# Side-chain replacements in a minibinder against a ribonuclease HI family protein

The target is a ribonuclease HI family protein from Seleniivibrio.

Target sequence: MPKIDIYTDGASRGNPGHAACGFAVYADGVEIYTGKKYLGQATNNFAEYTAVIEAAKNHIVRDVQELNFFLDSELVVKQMKGEYKVKHPNIIPLKQELDAVLAGKKVTFTHVPRAMNKTADRLANEAIDEALG

Starting binder sequence: DERKKIEEILDKEEKKQLEKLEKKAEKPEKINAKKFVKMLAKLLKKVAKRKGNQDVFAKGVLKLYKAASKGYSPKEIFKILYEILKKLA

Backbone model:
Amino acid sequence: MPKIDIYTDGASRGNPGHAACGFAVYADGVEIYTGKKYLGQATNNFAEYTAVIEAAKNHIVRDVQELNFFLDSELVVKQMKGEYKVKHPNIIPLKQELDAVLAGKKVTFTHVPRAMNKTADRLANEAIDEALG
Amino acid sequence: DERKKIEEILDKEEKKQLEKLEKKAEKPEKINAKKFVKMLAKLLKKVAKRKGNQDVFAKGVLKLYKAASKGYSPKEIFKILYEILKKLA
Repeated sequence: MPKIDIYTDGASRGNPGHAACGFAVYADGVEIYTGKKYLGQATNNFAEYTAVIEAAKNHIVRDVQELNFFLDSELVVKQMKGEYKVKHPNIIPLKQELDAVLAGKKVTFTHVPRAMNKTADRLANEAIDEALG
Repeated sequence: DERKKIEEILDKEEKKQLEKLEKKAEKPEKINAKKFVKMLAKLLKKVAKRKGNQDVFAKGVLKLYKAASKGYSPKEIFKILYEILKKLA
């Protein structure tokens, strides 16, 4: 199987505000799939978690056993790696869902600068713009 | 026929690229299967984007990589590309 890298981003216009998630899937560096979803009113962290969950549940990679996630939120990466405890009641169920979706898979989470996450950021913002059109 | 249908969805440069890749597939000792798949994926991306079919592209590329990891020859992998292009035609 090729190396599967997934870049995700959550956007919110306000915190909370109009929110969405976006993601891009790469197989050995070739972009093979993108997705986005409008979330309605939500916080930025809610959108960030939902982005990873939606990407992991996506039909293209659902059965892939080794996944490498890239996010531009250091806090969220540390929480997903288990280095920071999730305490917010709105995020706890998302962390539980994420853990369930990824159960049994070999997964990494890596923090990247925002400049290296432009595709996912654009997709999230497109989903907001399309919903507000 | 099917060959004509596939050629109708390719531009002039893509037709030349497909011919080059077919010839490379006939010399399997000169090309790494994973590298060959990456070349096929780049061609397929151009065609699939123009046809607006992300699902066929994504599933097709993964199928090509799976075949390479199972030890398929470049010629067998090229046949899989041809079947994917038929779906886009």

All structures and outcomes described here are computed predictions, plausible but not verified by measurement.

## Binder helix 4 and the target surface around I32

The first candidate combines A to E at position 58 with K to F at position 59. Once these replacements are introduced, the predicted interaction weakens sharply, and neither is kept. In the starting design, binder A58 rests against target I32, Y33 and I60, while binder K59 leans on that same I60. The candidate cannot be placed reliably on the target. A carboxylate probably suits this hydrophobic patch poorly, although either replacement could be responsible.

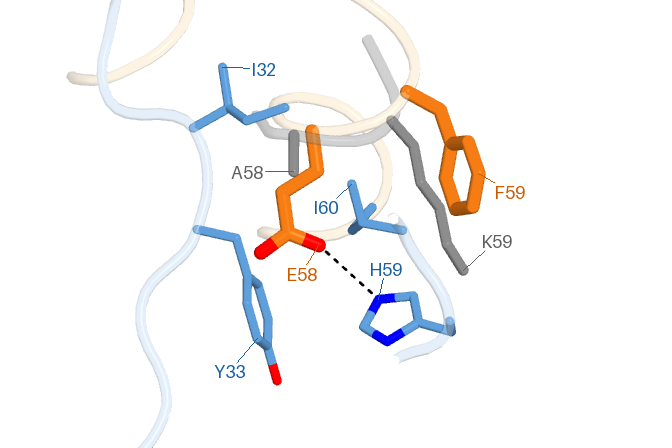
A to E at position 58 and K to F at position 59, with old side chains in gray, new ones in orange, and target I32, Y33, H59 and I60 in blue. In every panel, a dashed line is a polar contact in that particular model; a bond that most other predictions lack is treated as absent in the text.

In the candidate with Q to W at position 54, predicted recognition of the target is poorer, so the starting design remains the running best. The glutamine lies against target Y33 and hydrogen-bonds to T34, including its backbone. Tryptophan only grazes target I32, suggesting that its bulk cannot substitute for the amide. Binder K38 also loses its hydrogen bond to the target D28 backbone, and binder A58 parts from target Y33.

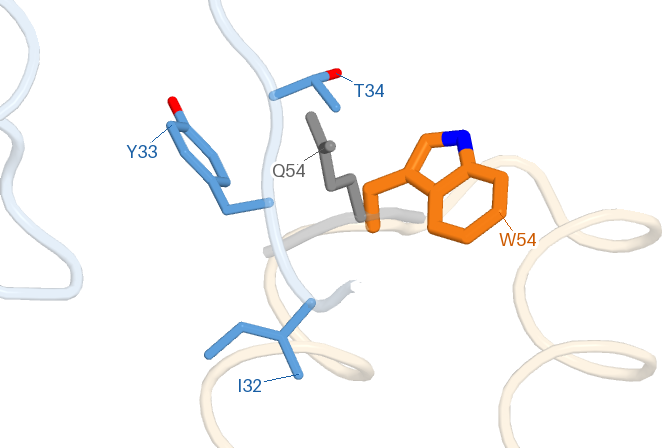
Q to W at position 54, beside target I32, Y33 and T34.

L to V at position 62 appears to impair modelled binding and is set aside. The leucine contacts target I32, whereas the valine candidate has no dependable bound arrangement. The shorter side chain may fail to reach this hydrophobic partner.

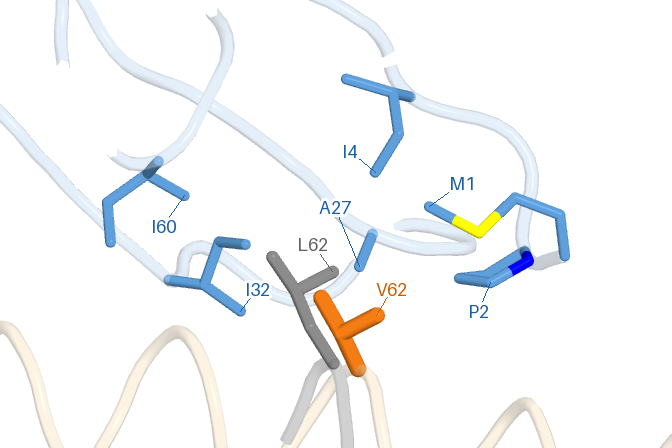
L to V at position 62, with target residues including I4, A27, I32 and I60.

## Binder helix 4 and the target's N-terminus

With K to S at position 66, the interaction is expected to be essentially unaffected, and lysine stays. It rests on target M1, which serine only brushes, and binder D55 gains packing against target H59. The contact with M1 seems to contribute little.

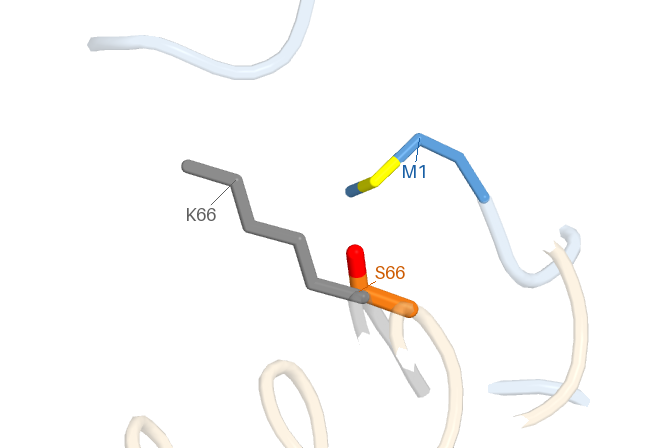
K to S at position 66, beside target M1.

Once Y to Q at position 65 is introduced, the predicted interaction strengthens, and this candidate becomes the running best. Tyrosine lies against target P2 and D28. Glutamine retains P2, meets target A27 and hydrogen-bonds to its backbone, which may be easier for a flexible amide than for a rigid ring. Elsewhere, binder D55 settles against target H59, while binder K38 gives up its packing with target V30 and its bond to the D28 backbone.

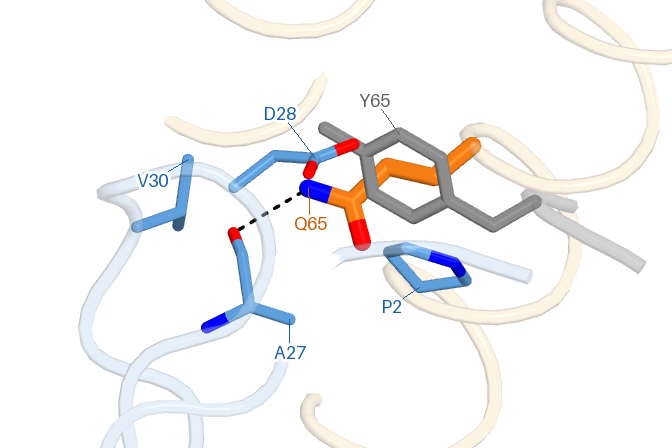
Y to Q at position 65, among target P2, A27, D28 and V30.

## Along the target strand from V30 to T34

In the candidate with V to D at position 61, predicted recognition is far poorer, and valine is retained. In the running best it sits against target V30 and I32, but with aspartate no credible complex emerges. Burying a charge against these nonpolar side chains would probably strip away its water without supplying a polar partner.

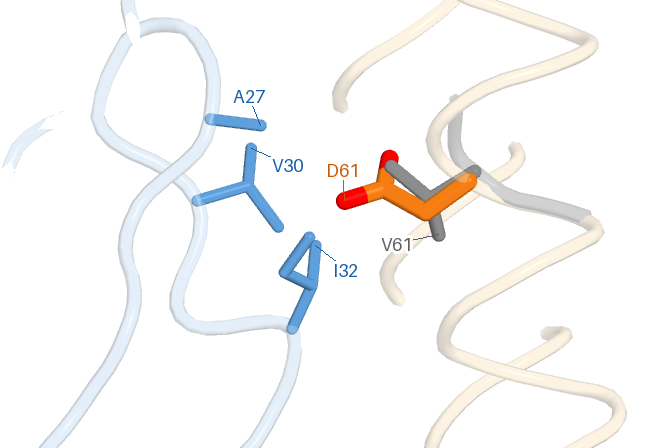
V to D at position 61, overlaid on the earlier design's pose, with target A27, V30 and I32.

Q to S at position 54, together with D to E at position 55, appears to impair modelled binding severely, and both are dropped. Serine only skims target I32 and Y33, without glutamine's hydrogen bonding to T34. Glutamate still lies against target H59 but lacks the hydrogen bond that aspartate makes. Side-chain length may matter at both sites, though their contributions cannot be separated.

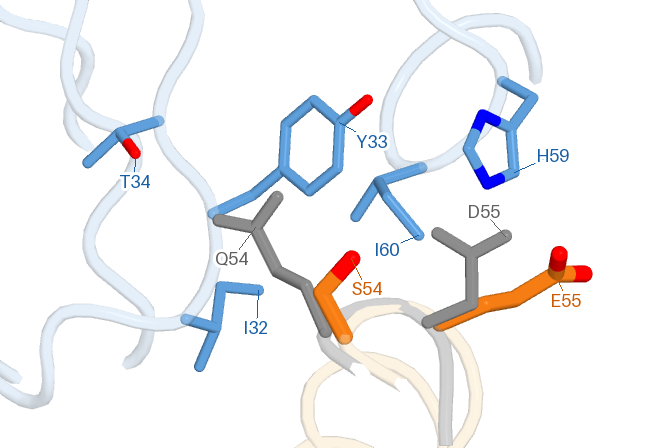
Q to S at position 54 and D to E at position 55, with target I32, Y33, T34, H59 and I60.

With K to R at position 38, in helix 3, the predicted interaction is about the same, and the running best stands. Lysine by now makes only glancing contact with target D28 and V30. Arginine does likewise while also brushing target G29, preserving the charge without finding a firm partner.

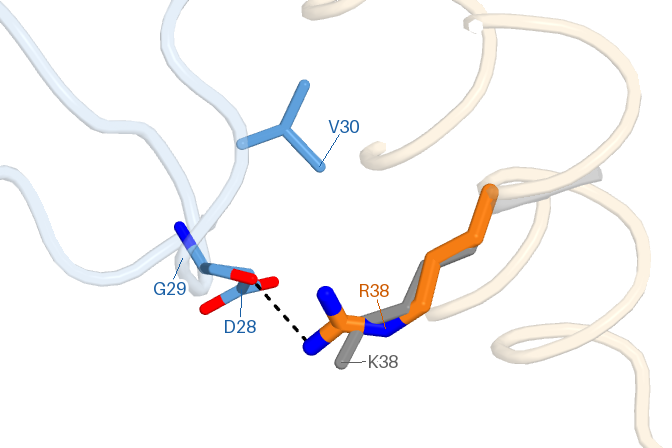
K to R at position 38, near target D28, G29 and V30.

Once F to L at position 57 is introduced, the computed interaction strengthens, giving a new running best. Both side chains rest on target I32, and the contacts change elsewhere. Binder A41 and K45 now meet target V30, and binder K49 forms a salt bridge with target E31, although binder Q65 lets go of target P2 and A27. The smaller leucine may allow helix 3 to approach the strand.

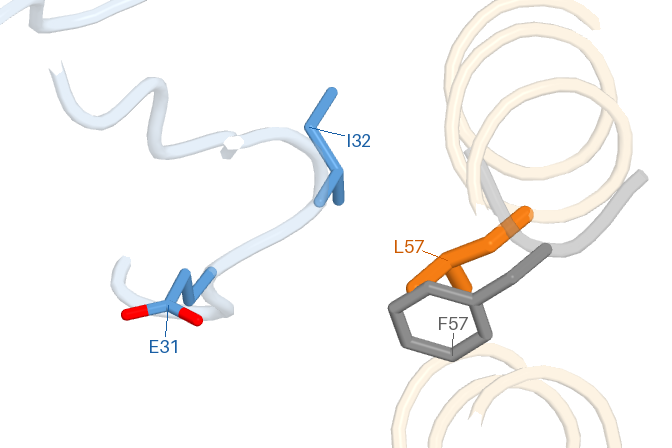
F to L at position 57, beside target E31 and I32.

In the candidate with L to I at position 57, predicted recognition is much poorer, so leucine stays. Unlike leucine on target I32, isoleucine holds no lasting contact. Binder K45, A58 and K59 lose their packing with target V30, Y33 and I60, respectively. New contacts from binder Q54, L62 and Q65 to target T34, P2 and A27 do not compensate. Branching next to the backbone may fit poorly here, since phenylalanine and leucine both branch farther out.

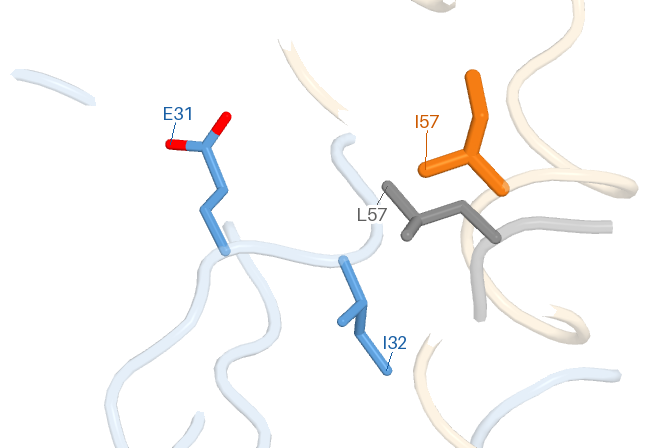
L to I at position 57, beside target E31 and I32.

L to I at position 57, paired with Q to S at position 65, appears to impair modelled binding greatly, and the pair is discarded. Isoleucine scarcely reaches target E31 and I32. Serine touches target P2 but lacks the hydrogen bond that glutamine now makes to target D28. Binder K66 gains target M1, while binder K45, K49 and K59 lose their holds on target V30, E31 and I60. Because isoleucine alone causes a large predicted loss, serine's effect remains uncertain.

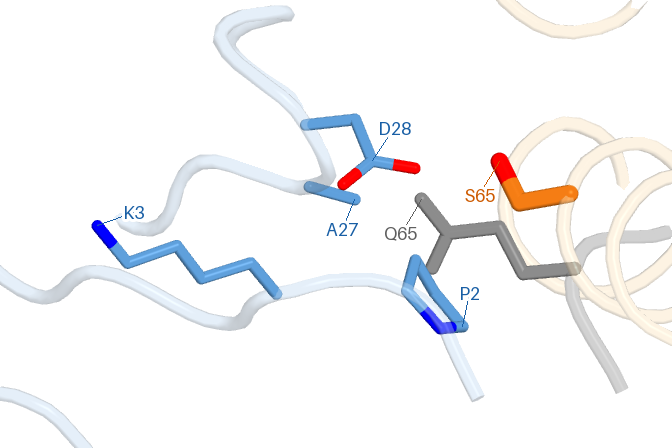
Q to S at position 65, with target P2, K3, A27 and D28.

## Charged side chains in and around the interface

With K to R at both positions 34 and 45, the interaction is predicted to be favoured, and both replacements enter the running best. Binder K34 has no stable partner at this stage, whereas R34 forms a salt bridge with target D28, despite the like charge of target K3 nearby. Binder R45 keeps lysine's contact with target V30 and engages target E31 through packing, a salt bridge and a backbone hydrogen bond. Binder Q65 also regains target P2 and bonds to the K3 backbone. Arginine's reach and broad hydrogen-bonding group plausibly suit these acidic residues, but neither replacement can be credited alone.

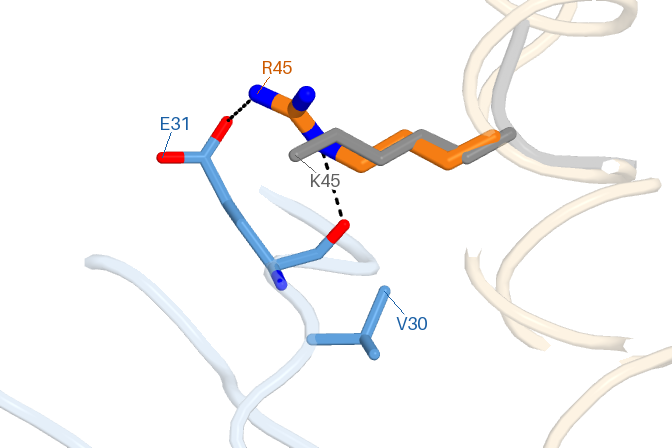
K to R at position 45, beside target V30 and E31.

Once K to S at position 70 is introduced, the predicted interaction persists largely unaltered, and the replacement is not adopted. Neither residue at this helix 4 site keeps contact with the target, which probably explains the indifference.

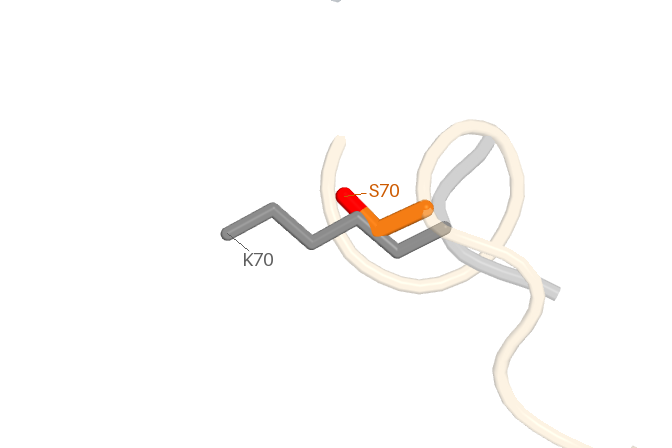
K to S at position 70, with no target residue close enough to draw.

In the candidate with D to E at position 55 and K to L at position 66, predicted recognition is far poorer, and neither is carried forward. In the running best, binder D55 hydrogen-bonds to target H59 and binder K66 rests on target P2. The candidate's placement is too uncertain to assign contacts. Its glutamate also features in an earlier large loss, which casts suspicion on it without isolating its effect.

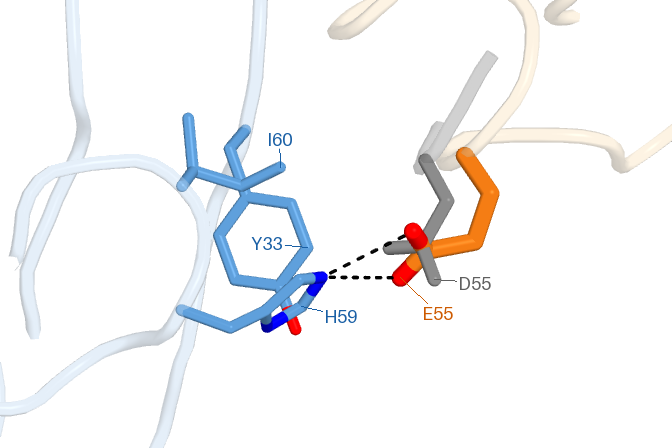
D to E at position 55, with target Y33, H59 and I60.

E to K at position 19 appears to have no appreciable effect on modelled binding, and glutamate remains. This helix 2 position has no persistent target contact with either side chain, so the charge reversal is presumably too remote to matter.

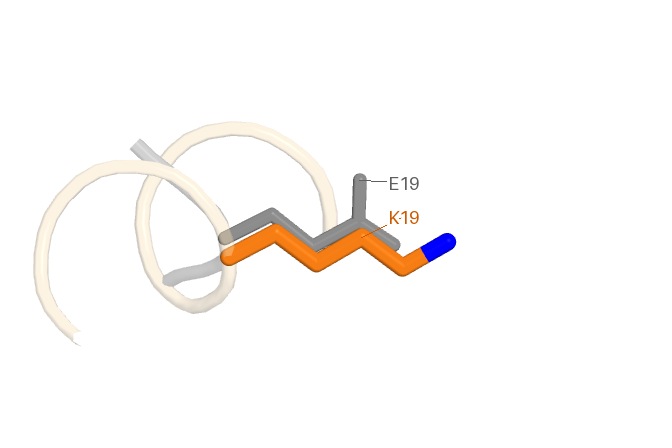
E to K at position 19, with no target residue near enough to show.

With A to L at position 58 and Q to E at position 65, the interaction is predicted to be strongly disfavoured, and the running best is unchanged. Alanine fits against target I32, Y33 and I60, while glutamine touches target P2 and hydrogen-bonds to D28 and the K3 backbone. The candidate yields no trustworthy complex. Leucine may crowd the hydrophobic patch, glutamate may repel target D28, or both may contribute.

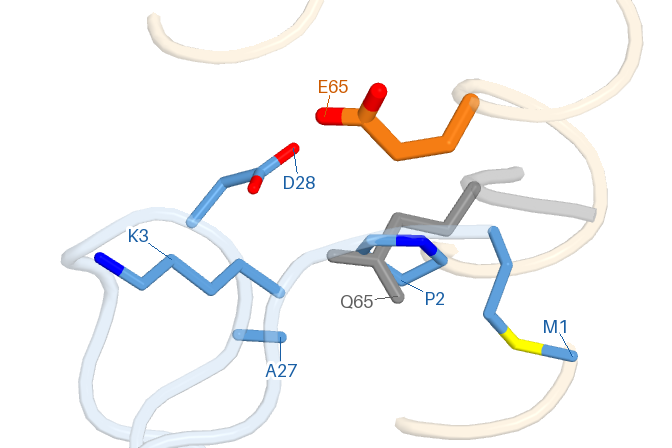
Q to E at position 65, among target M1, P2, K3, A27 and D28.

## The interface as a whole

The best design overall carries K to R at positions 34 and 45, F to L at position 57 and Y to Q at position 65. Its predicted binding is far better than that of the starting design, and its interface is modelled with confidence.

Final binder sequence: DERKKIEEILDKEEKKQLEKLEKKAEKPEKINARKFVKMLAKLLRKVAKRKGNQDVLAKGVLKLQKAASKGYSPKEIFKILYEILKKLA

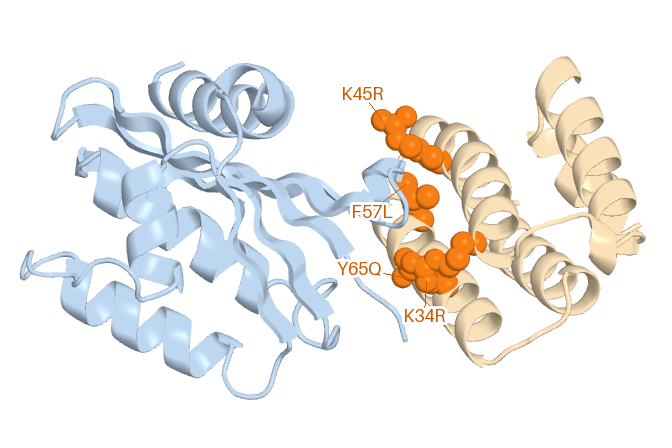
The whole final complex, with the target in pale blue, the binder in pale orange and side chains that differ from the start as orange spheres.

The predictions favour a closely fitted hydrophobic face on binder helix 4, with L57, A58, V61 and L62 gathered around target I32. Shape seems to matter as well as hydrophobicity: leucine is preferred to phenylalanine and especially isoleucine at position 57, and to valine at position 62. Position 58 probably needs to stay small, although larger residues appear there only in paired replacements. Binder A41 and K59 extend the packing to target V30 and I60.

Around this core, the predictions favour polar side chains of suitable reach. Glutamine at binder position 54 bonds to the target T34 backbone, aspartate at 55 to target H59, and glutamine at 65 to target D28 and the K3 backbone. On helix 3, arginines at 34 and 45 are favoured as a pair, facing target D28 and E31. The replacements tried at binder positions 19, 38 and 70, like serine at 66, make little difference.

The predictions argue most directly against aspartate at position 61, isoleucine at 57, valine at 62 and tryptophan at 54. With less certainty, they also discourage enlarging binder A58, lengthening binder D55 or placing a negative charge beside target D28.